# Designing a minibinder for an N-acetyltransferase domain

The surface this binder covers spans several loops and the neighbouring strands and helices of an N-acetyltransferase domain-containing protein from Eubacteriales. It mixes exposed aromatic side chains with acidic and basic patches. The 67-residue binder meets it with its second helix, the stretch beyond and an extended tail.

Target sequence: MSIKFRIATERDCDLMFKWVNDEKVRANAFRSKVIRYDEHKEWFKKKIASDTTKIFIASRNNEDIGQIRIDIEERIGTIDYSIAKCYRGKGYGVELLTGITRLIKEYKIPVVKLVGKVKYANTASKKAFIKAGYTEERKEEFIEFSKQT

Starting binder: MEEAERRRRSLLARYEAASRSDSPGARAERRRLKERIQVFIIRHDAAGIDALRADQAIGGPGNGASV

Computed backbone of the complex, before any changes:
């Protein structure tokens, strides 16, 4: 396995800001508005300190290539993930969505189900979830992908 | 715009109220309300309506899958 994961820390704030404001990432988000740095800093500080959020930075050959985050509620982990622009189209999204199940085990994350919510227009992410073995359920404005863990 | 904000605040208030209980009924209601809020955010964003500062527990930055 060429991709490695590490837990995000406060030092990753600017990296995450760069990734979250990528034009494609914003377009695929439920709220597409460009994120202000002060808004991001407040959000990131809260998430890093939270016991119910786990943020992982993915790397390959010592280069940071993307992130995957789990927000935990009642033993259900909701996924948000993104691949850095220059690493897209190489199958790394599928690797993140597959690799997170190992991270749940390794870090003893208290989750029995993983969920991803994808806008209908986000065809690439829909394909990645299907390829990673998640089950699709159509909702009013998004597709919900789930996998038992 | 004012009615949309009023609806958003109402949904968030109900979500917060349901979040203060651990009963099975409150948990189910909380999940239902979260989904309603997410649909609300998507629809208003798609209509070009200025999305109000999203609640960090539900619609915070980066909420949405991307590849």

All structures and changes in binding described here are computed, and none has been measured. Each step edits the current lead, the best design so far, and is compared with it. Residues belong to the binder unless marked as the target's.

## Step 1: Y15→W + R30→A

What happens when a ring grows and a charge is removed? Y15 in helix 1 only grazes target E73, while R30 in helix 2 forms salt bridges with target E73 and E74.

Result: The variant is predicted to bind worse and is dropped. It has no reliable pose. Alanine cannot pair with the glutamates, a plausible cost, though tryptophan may contribute.

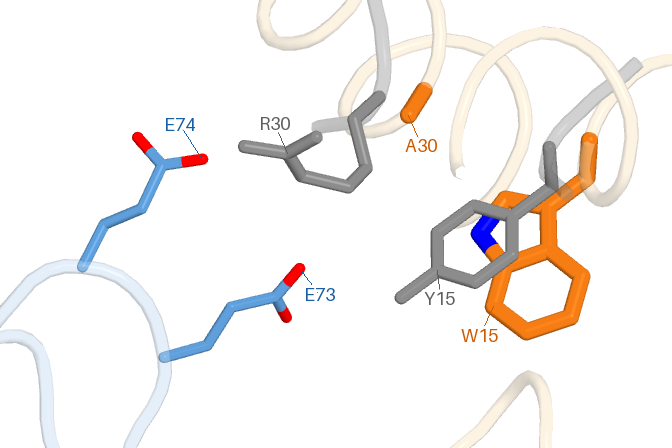
R30→A and Y15→W beside target E73 and E74, with old side chains gray, new ones orange and target residues blue. Dashes in these pictures mark polar contacts in a single prediction; the description keeps to bonds found in a majority of the models.

## Step 2: D45→H + P61→W

How do two aromatic replacements fare? D45 in helix 2 packs against target R31 and S32 and hydrogen-bonds to that serine. P61, in the tail, rests on target I35 and W43.

Result: Predicted binding is about the same, so the starting design stays. W61 additionally reaches target E39 and H40, while H45 only packs against target S32. Extra packing may offset the lost hydrogen bonds.

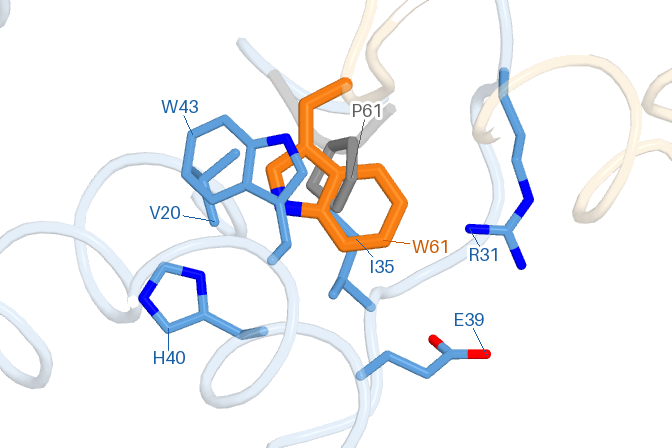
P61→W near target I35, E39, H40 and W43.

## Step 3: V39→A + G64→V

What if one site shrinks and another grows? V39 in helix 2 lies against target E140 and E141. G64 in the tail skims target N28, D80, Y81 and K117.

Result: The variant performs about equally in silico and is not kept. A39 retains only target E141, and V64 gains a backbone hydrogen bond to target D80. The two changes may cancel.

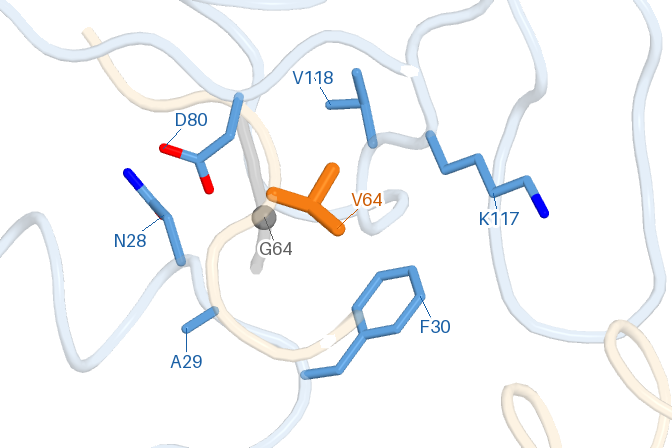
G64→V near target N28, F30, D80 and K117.

## Step 4: I42→V + L52→R

What comes of trimming one hydrophobic residue and replacing another with a charged one? I42 in helix 2 contacts target F30, K119, E141 and F142. L52 in helix 3 brushes target R31.

Result: This is a better predicted binder and becomes the current lead. V42 keeps all those partners except target F142, and R52 packs against target R31. Valine may fit more comfortably, or arginine's long chain may add useful contact; the pair cannot be separated.

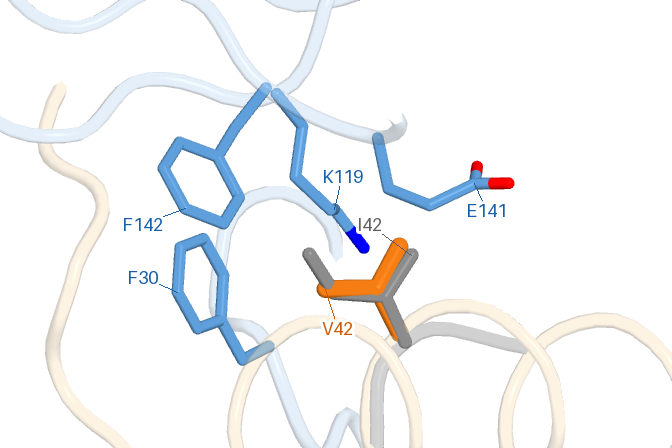
I42→V among target F30, K119, E141 and F142.

## Step 5: K34→I + P61→M

Can hydrophobic chains stand in for lysine and proline? K34 in helix 2 forms a salt bridge with target E73, and P61 sits against target I35 and W43.

Result: The design is predicted to bind far worse and is discarded. No dependable pose emerges. Since position 61 accepted tryptophan in step 2, the missing lysine charge is the likelier cause.

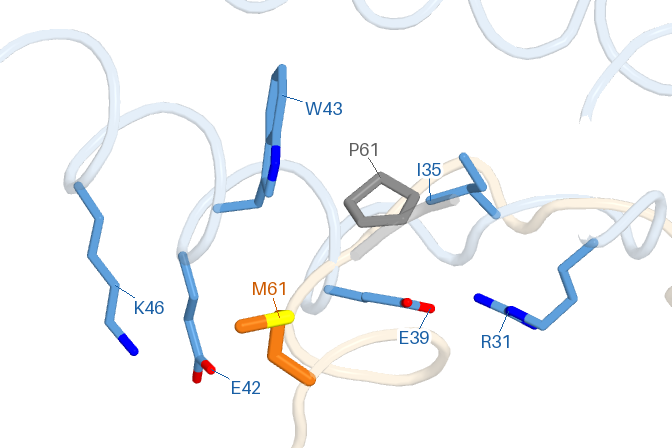
P61→M, overlaid on the current lead's pose, near target I35, E39 and W43.

## Step 6: E35→R + V42→D

What does rearranging charge along helix 2 do? E35 pairs with target K139, packs against target F142 and lies near the like-charged target E144. V42 touches target F30, K119 and E141.

Result: The variant underperforms badly in silico, leaving the lead unchanged. Its placement is uncertain. Arginine would face a lysine, and aspartate would put charge beside a phenylalanine and a glutamate, so either could be harmful.

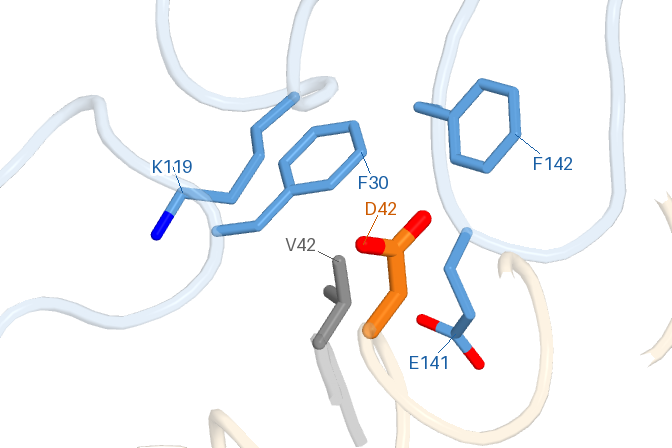
V42→D, overlaid on the current lead's pose, near target F30, K119, E141 and F142.

## Step 7: R53→E + D55→E + G64→A

How do two glutamates and an added methyl group fare? In helix 3, R53 has no lasting target contact, while D55 packs and forms a salt bridge with target R31. G64 lightly touches target F30, D80 and K117.

Result: The design is predicted to bind better and takes over as the current lead. E55 keeps the salt bridge, D50 gains one with the same arginine, and E53 stays uninvolved. A64 makes a backbone hydrogen bond to target D80, but so did valine in step 3 without a net gain. Better charge pairing around target R31 may help.

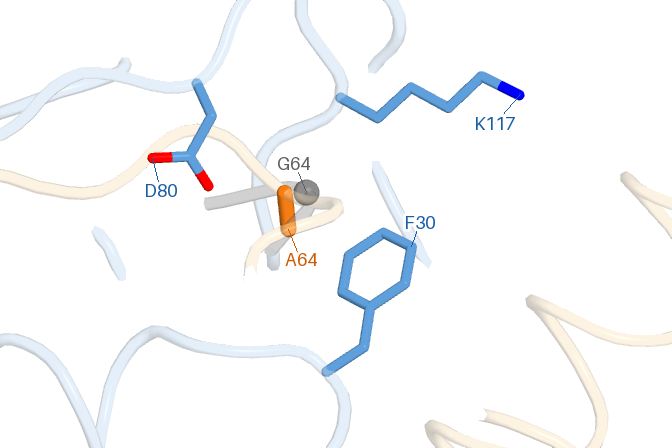
G64→A beside target F30, D80 and K117.

## Step 8: E35→W + Q38→Y

Do large rings suit the middle of helix 2? E35 pairs with target K139. Q38 packs against target F30 and K117 and hydrogen-bonds to that lysine.

Result: This is a much poorer predicted binder and is set aside. W35 rests on target E140, and Y38 adds packing with target F142, but the salt bridge and hydrogen bond are gone. Bulk apparently cannot replace these polar links.

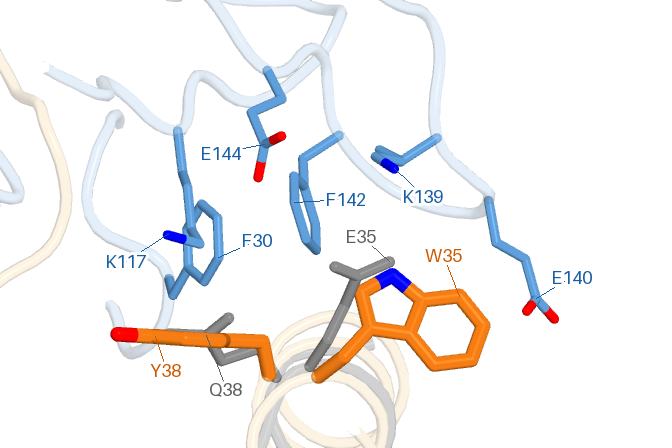
Q38→Y and E35→W near target F30, K117, K139, E140 and F142.

## Step 9: F40→L + A47→E + A51→F

What do edits away from the main contacts do? F40 and A47 in helix 2 have no persistent target partner, and loop residue A51 just reaches target R31.

Result: Predicted binding hardly moves, and the lead stands. L40 and E47 remain uninvolved, and F51 still only grazes target R31, consistent with peripheral positions.

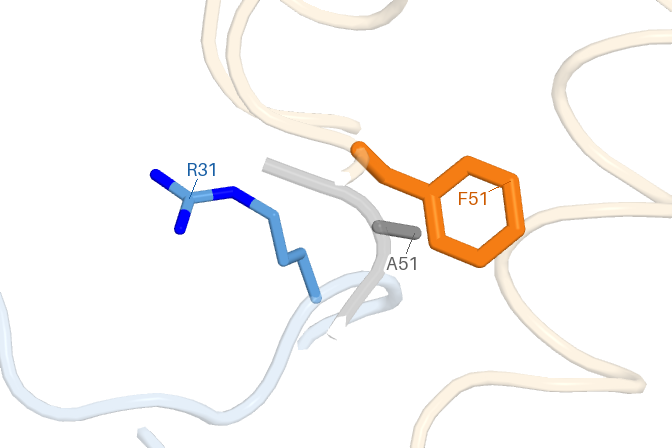
A51→F beside target R31.

## Step 10: E35→P + V42→T

How does helix 2 respond to proline and a hydroxyl group? E35 bridges to target K139, while V42 lies against target F30, K119 and E141.

Result: The variant is predicted to bind much worse and is dropped. It finds no convincing pose. Proline removes the charge and may distort the helix, while threonine makes a hydrophobic contact more polar.

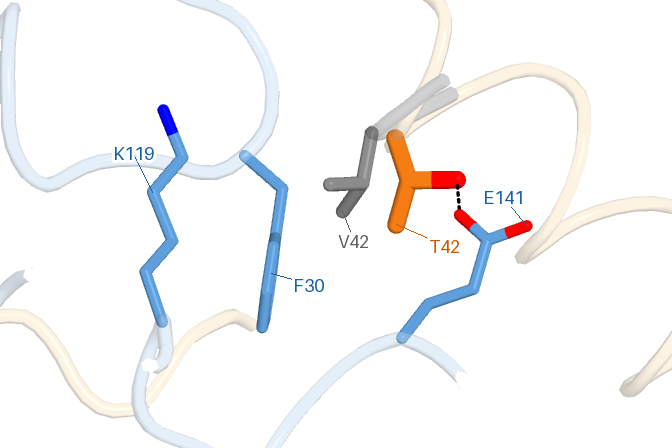
V42→T near target F30, K119 and E141.

## Step 11: V39→P + R43→L + A51→V

What follows from three nonpolar replacements? V39 and R43 in helix 2 both pack against target E140 and E141, with R43 forming salt bridges to both. A51 skims target R31.

Result: The design underperforms by a wide margin in silico and is not kept. Its binding geometry is unresolved. Proline within a helix and the loss of arginine at an acidic patch are both plausible causes.

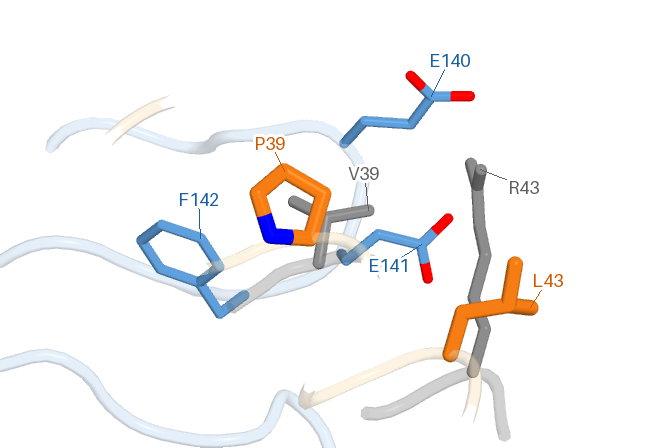
V39→P and R43→L beside target E140, E141 and F142.

## Step 12: E35→R + V67→A

What if a charge reversal accompanies a smaller final residue? E35 pairs with target K139, and V67 at the tail's tip packs against target K24 and R88.

Result: The lead stays, as this is a far poorer predicted binder. It lacks a trustworthy pose. The edit shared with step 6 casts suspicion on arginine at 35, although reduced tail packing could also matter.

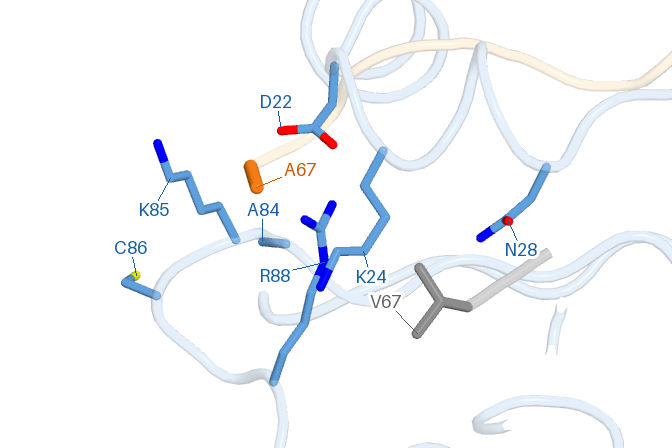
V67→A, overlaid on the current lead's pose, near target K24, N28 and R88.

## Step 13: E55→K + G62→E

How does the binder take a new charge at each of two sites? E55 forms a salt bridge with target R31, and tail residue G62 brushes target R69 and D80.

Result: The variant is predicted to bind far worse and is discarded. K55 still packs against target R31, but now sets one positive charge beside another. E62 only grazes target W43, R69 and D80. Repulsion is a likely cause, perhaps compounded by losing glycine's flexibility.

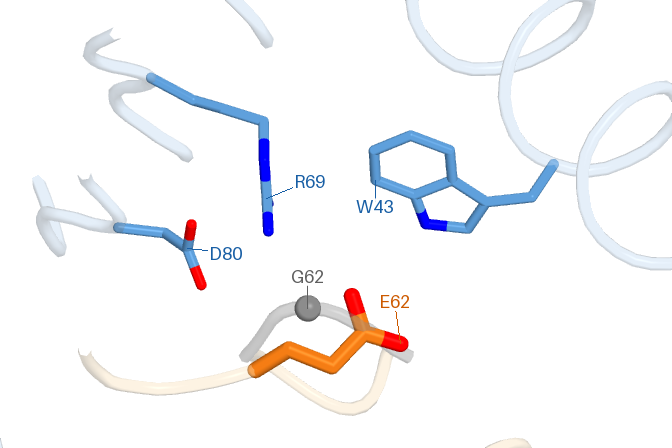
G62→E near target W43, R69 and D80.

## Step 14: V42→I + D45→Y + E55→Q

What happens when isoleucine returns and two acids become neutral? V42 contacts target F30, K119 and E141. D45 packs against target F30, R31 and S32, hydrogen-bonding to the serine, and E55 pairs with target R31.

Result: This design underperforms severely in silico, so the lead holds. No pose is well supported. Isoleucine was accommodated in the starting design, which points toward tyrosine's bulk or the loss of both acids near target R31.

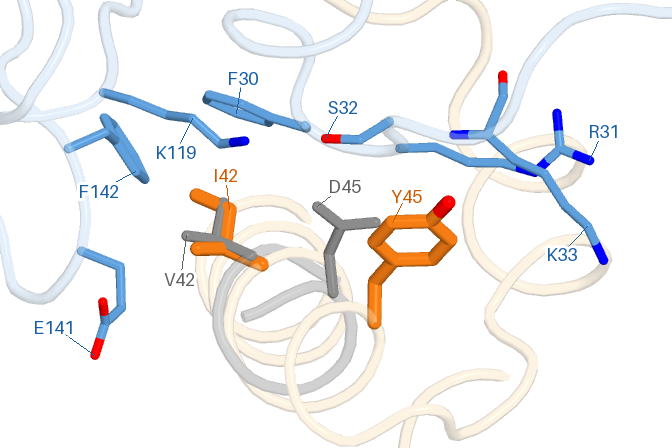
D45→Y and V42→I near target F30, R31, S32 and E141.

## Step 15: R8→M + A51→F

What do two hydrophobic replacements at the margins do? R8 in helix 1 has no steady partner on the target, and A51 lightly touches target R31.

Result: The variant outperforms the current lead in silico and replaces it. M8 makes no lasting contact and F51 only skims target R31. Elsewhere, V39 gains packing with target F142 and R27 loses a salt bridge to target E74. These contacts do not clearly explain the gain, and F51 brought none with its partners in step 9.

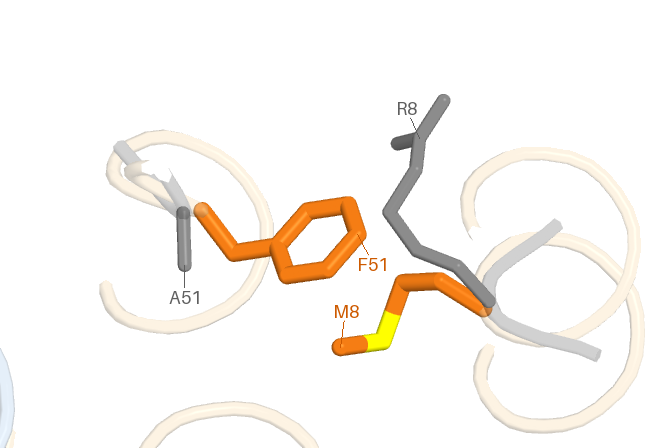
A51→F and R8→M, with no target residue close enough to be drawn.

## Step 16: F51→M + V67→L

Does exchanging one hydrophobic shape for another matter? F51 grazes target R31, while V67 now packs against target Y81, A124 and S125.

Result: This is a comparable predicted binder, and the lead is retained. M51 packs against target R31, whereas L67 makes only glancing contacts, including with target Y81, R88 and A124. Closer contact at one site may balance looser contact at the other.

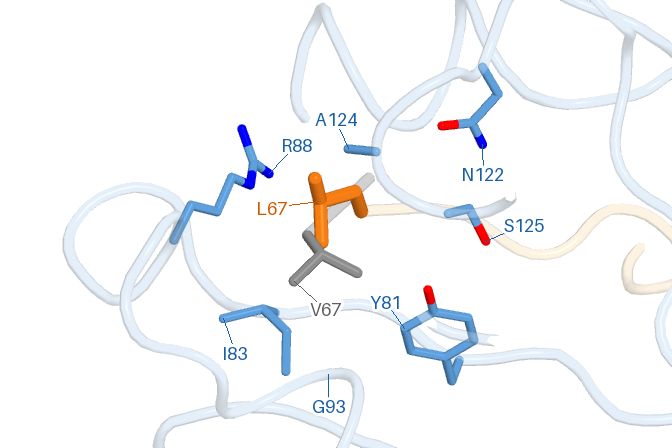
V67→L near target Y81, R88, A124 and S125.

## Step 17: F51→Y + E55→R

How do a hydroxyl group and an arginine fare beside target R31? F51 brushes that residue, and E55 packs against it and forms a salt bridge.

Result: The variant is predicted to bind much worse and is dropped. Y51 has no stable contact. R55 gains a salt bridge to target E39 but stays against the like-charged target R31. As in step 13, replacing attraction with repulsion probably hurts.

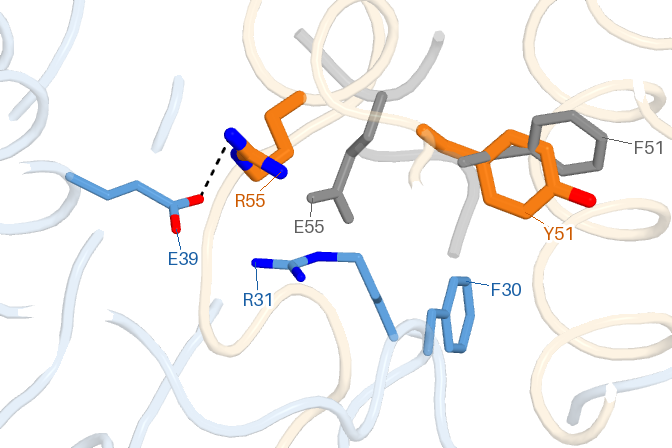
E55→R and F51→Y near target F30, R31 and E39.

## What this target wants from a binder

The best design comes from step 15 and carries R8→M + I42→V + A51→F + L52→R + R53→E + D55→E + G64→A. It is predicted to bind far better than the start, with a confidently modelled interface.

Final binder: MEEAERRMRSLLARYEAASRSDSPGARAERRRLKERIQVFIVRHDAAGIDFREAEQAIGGPGNAASV

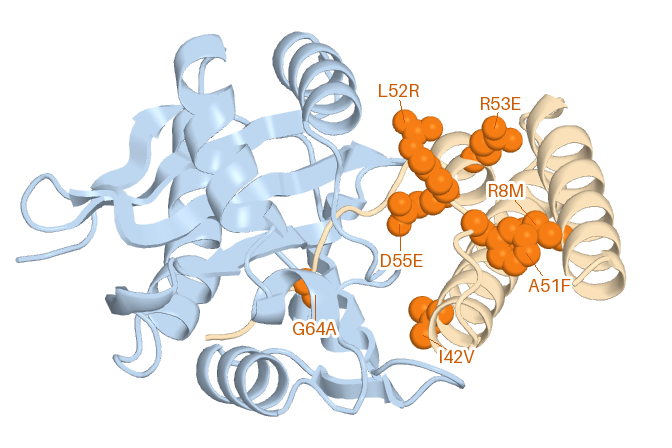
The final complex, with the target pale blue, the binder pale orange and side chains that differ from the start as orange spheres.

Edits always came in groups, so preferences at single positions are inferences. Along helix 2, the predictions favor matched charges: R30, R31 and K34 facing target E73 and E74, R43 facing target E140 and E141, and E35 facing target K139. Between them, they favor Q38 for its hydrogen bond to target K117, with compact hydrophobic residues at 39 and 42, the latter against target F30.

Around target R31 and S32, the favored arrangement is acidic, with D45, D50 and especially E55. R52 is an exception, packing against target R31 while pairing with target E39. In the tail, the predictions favor A64 and A65, whose backbones bond to target D80, N122 and S125, and a hydrophobic tip near target Y81. Positions 51 and 61 appear more permissive.

The predictions argue against proline within helix 2, a positive charge at 55, a polar residue at 42, and giving up the salt bridges at 30, 34, 35 or 43.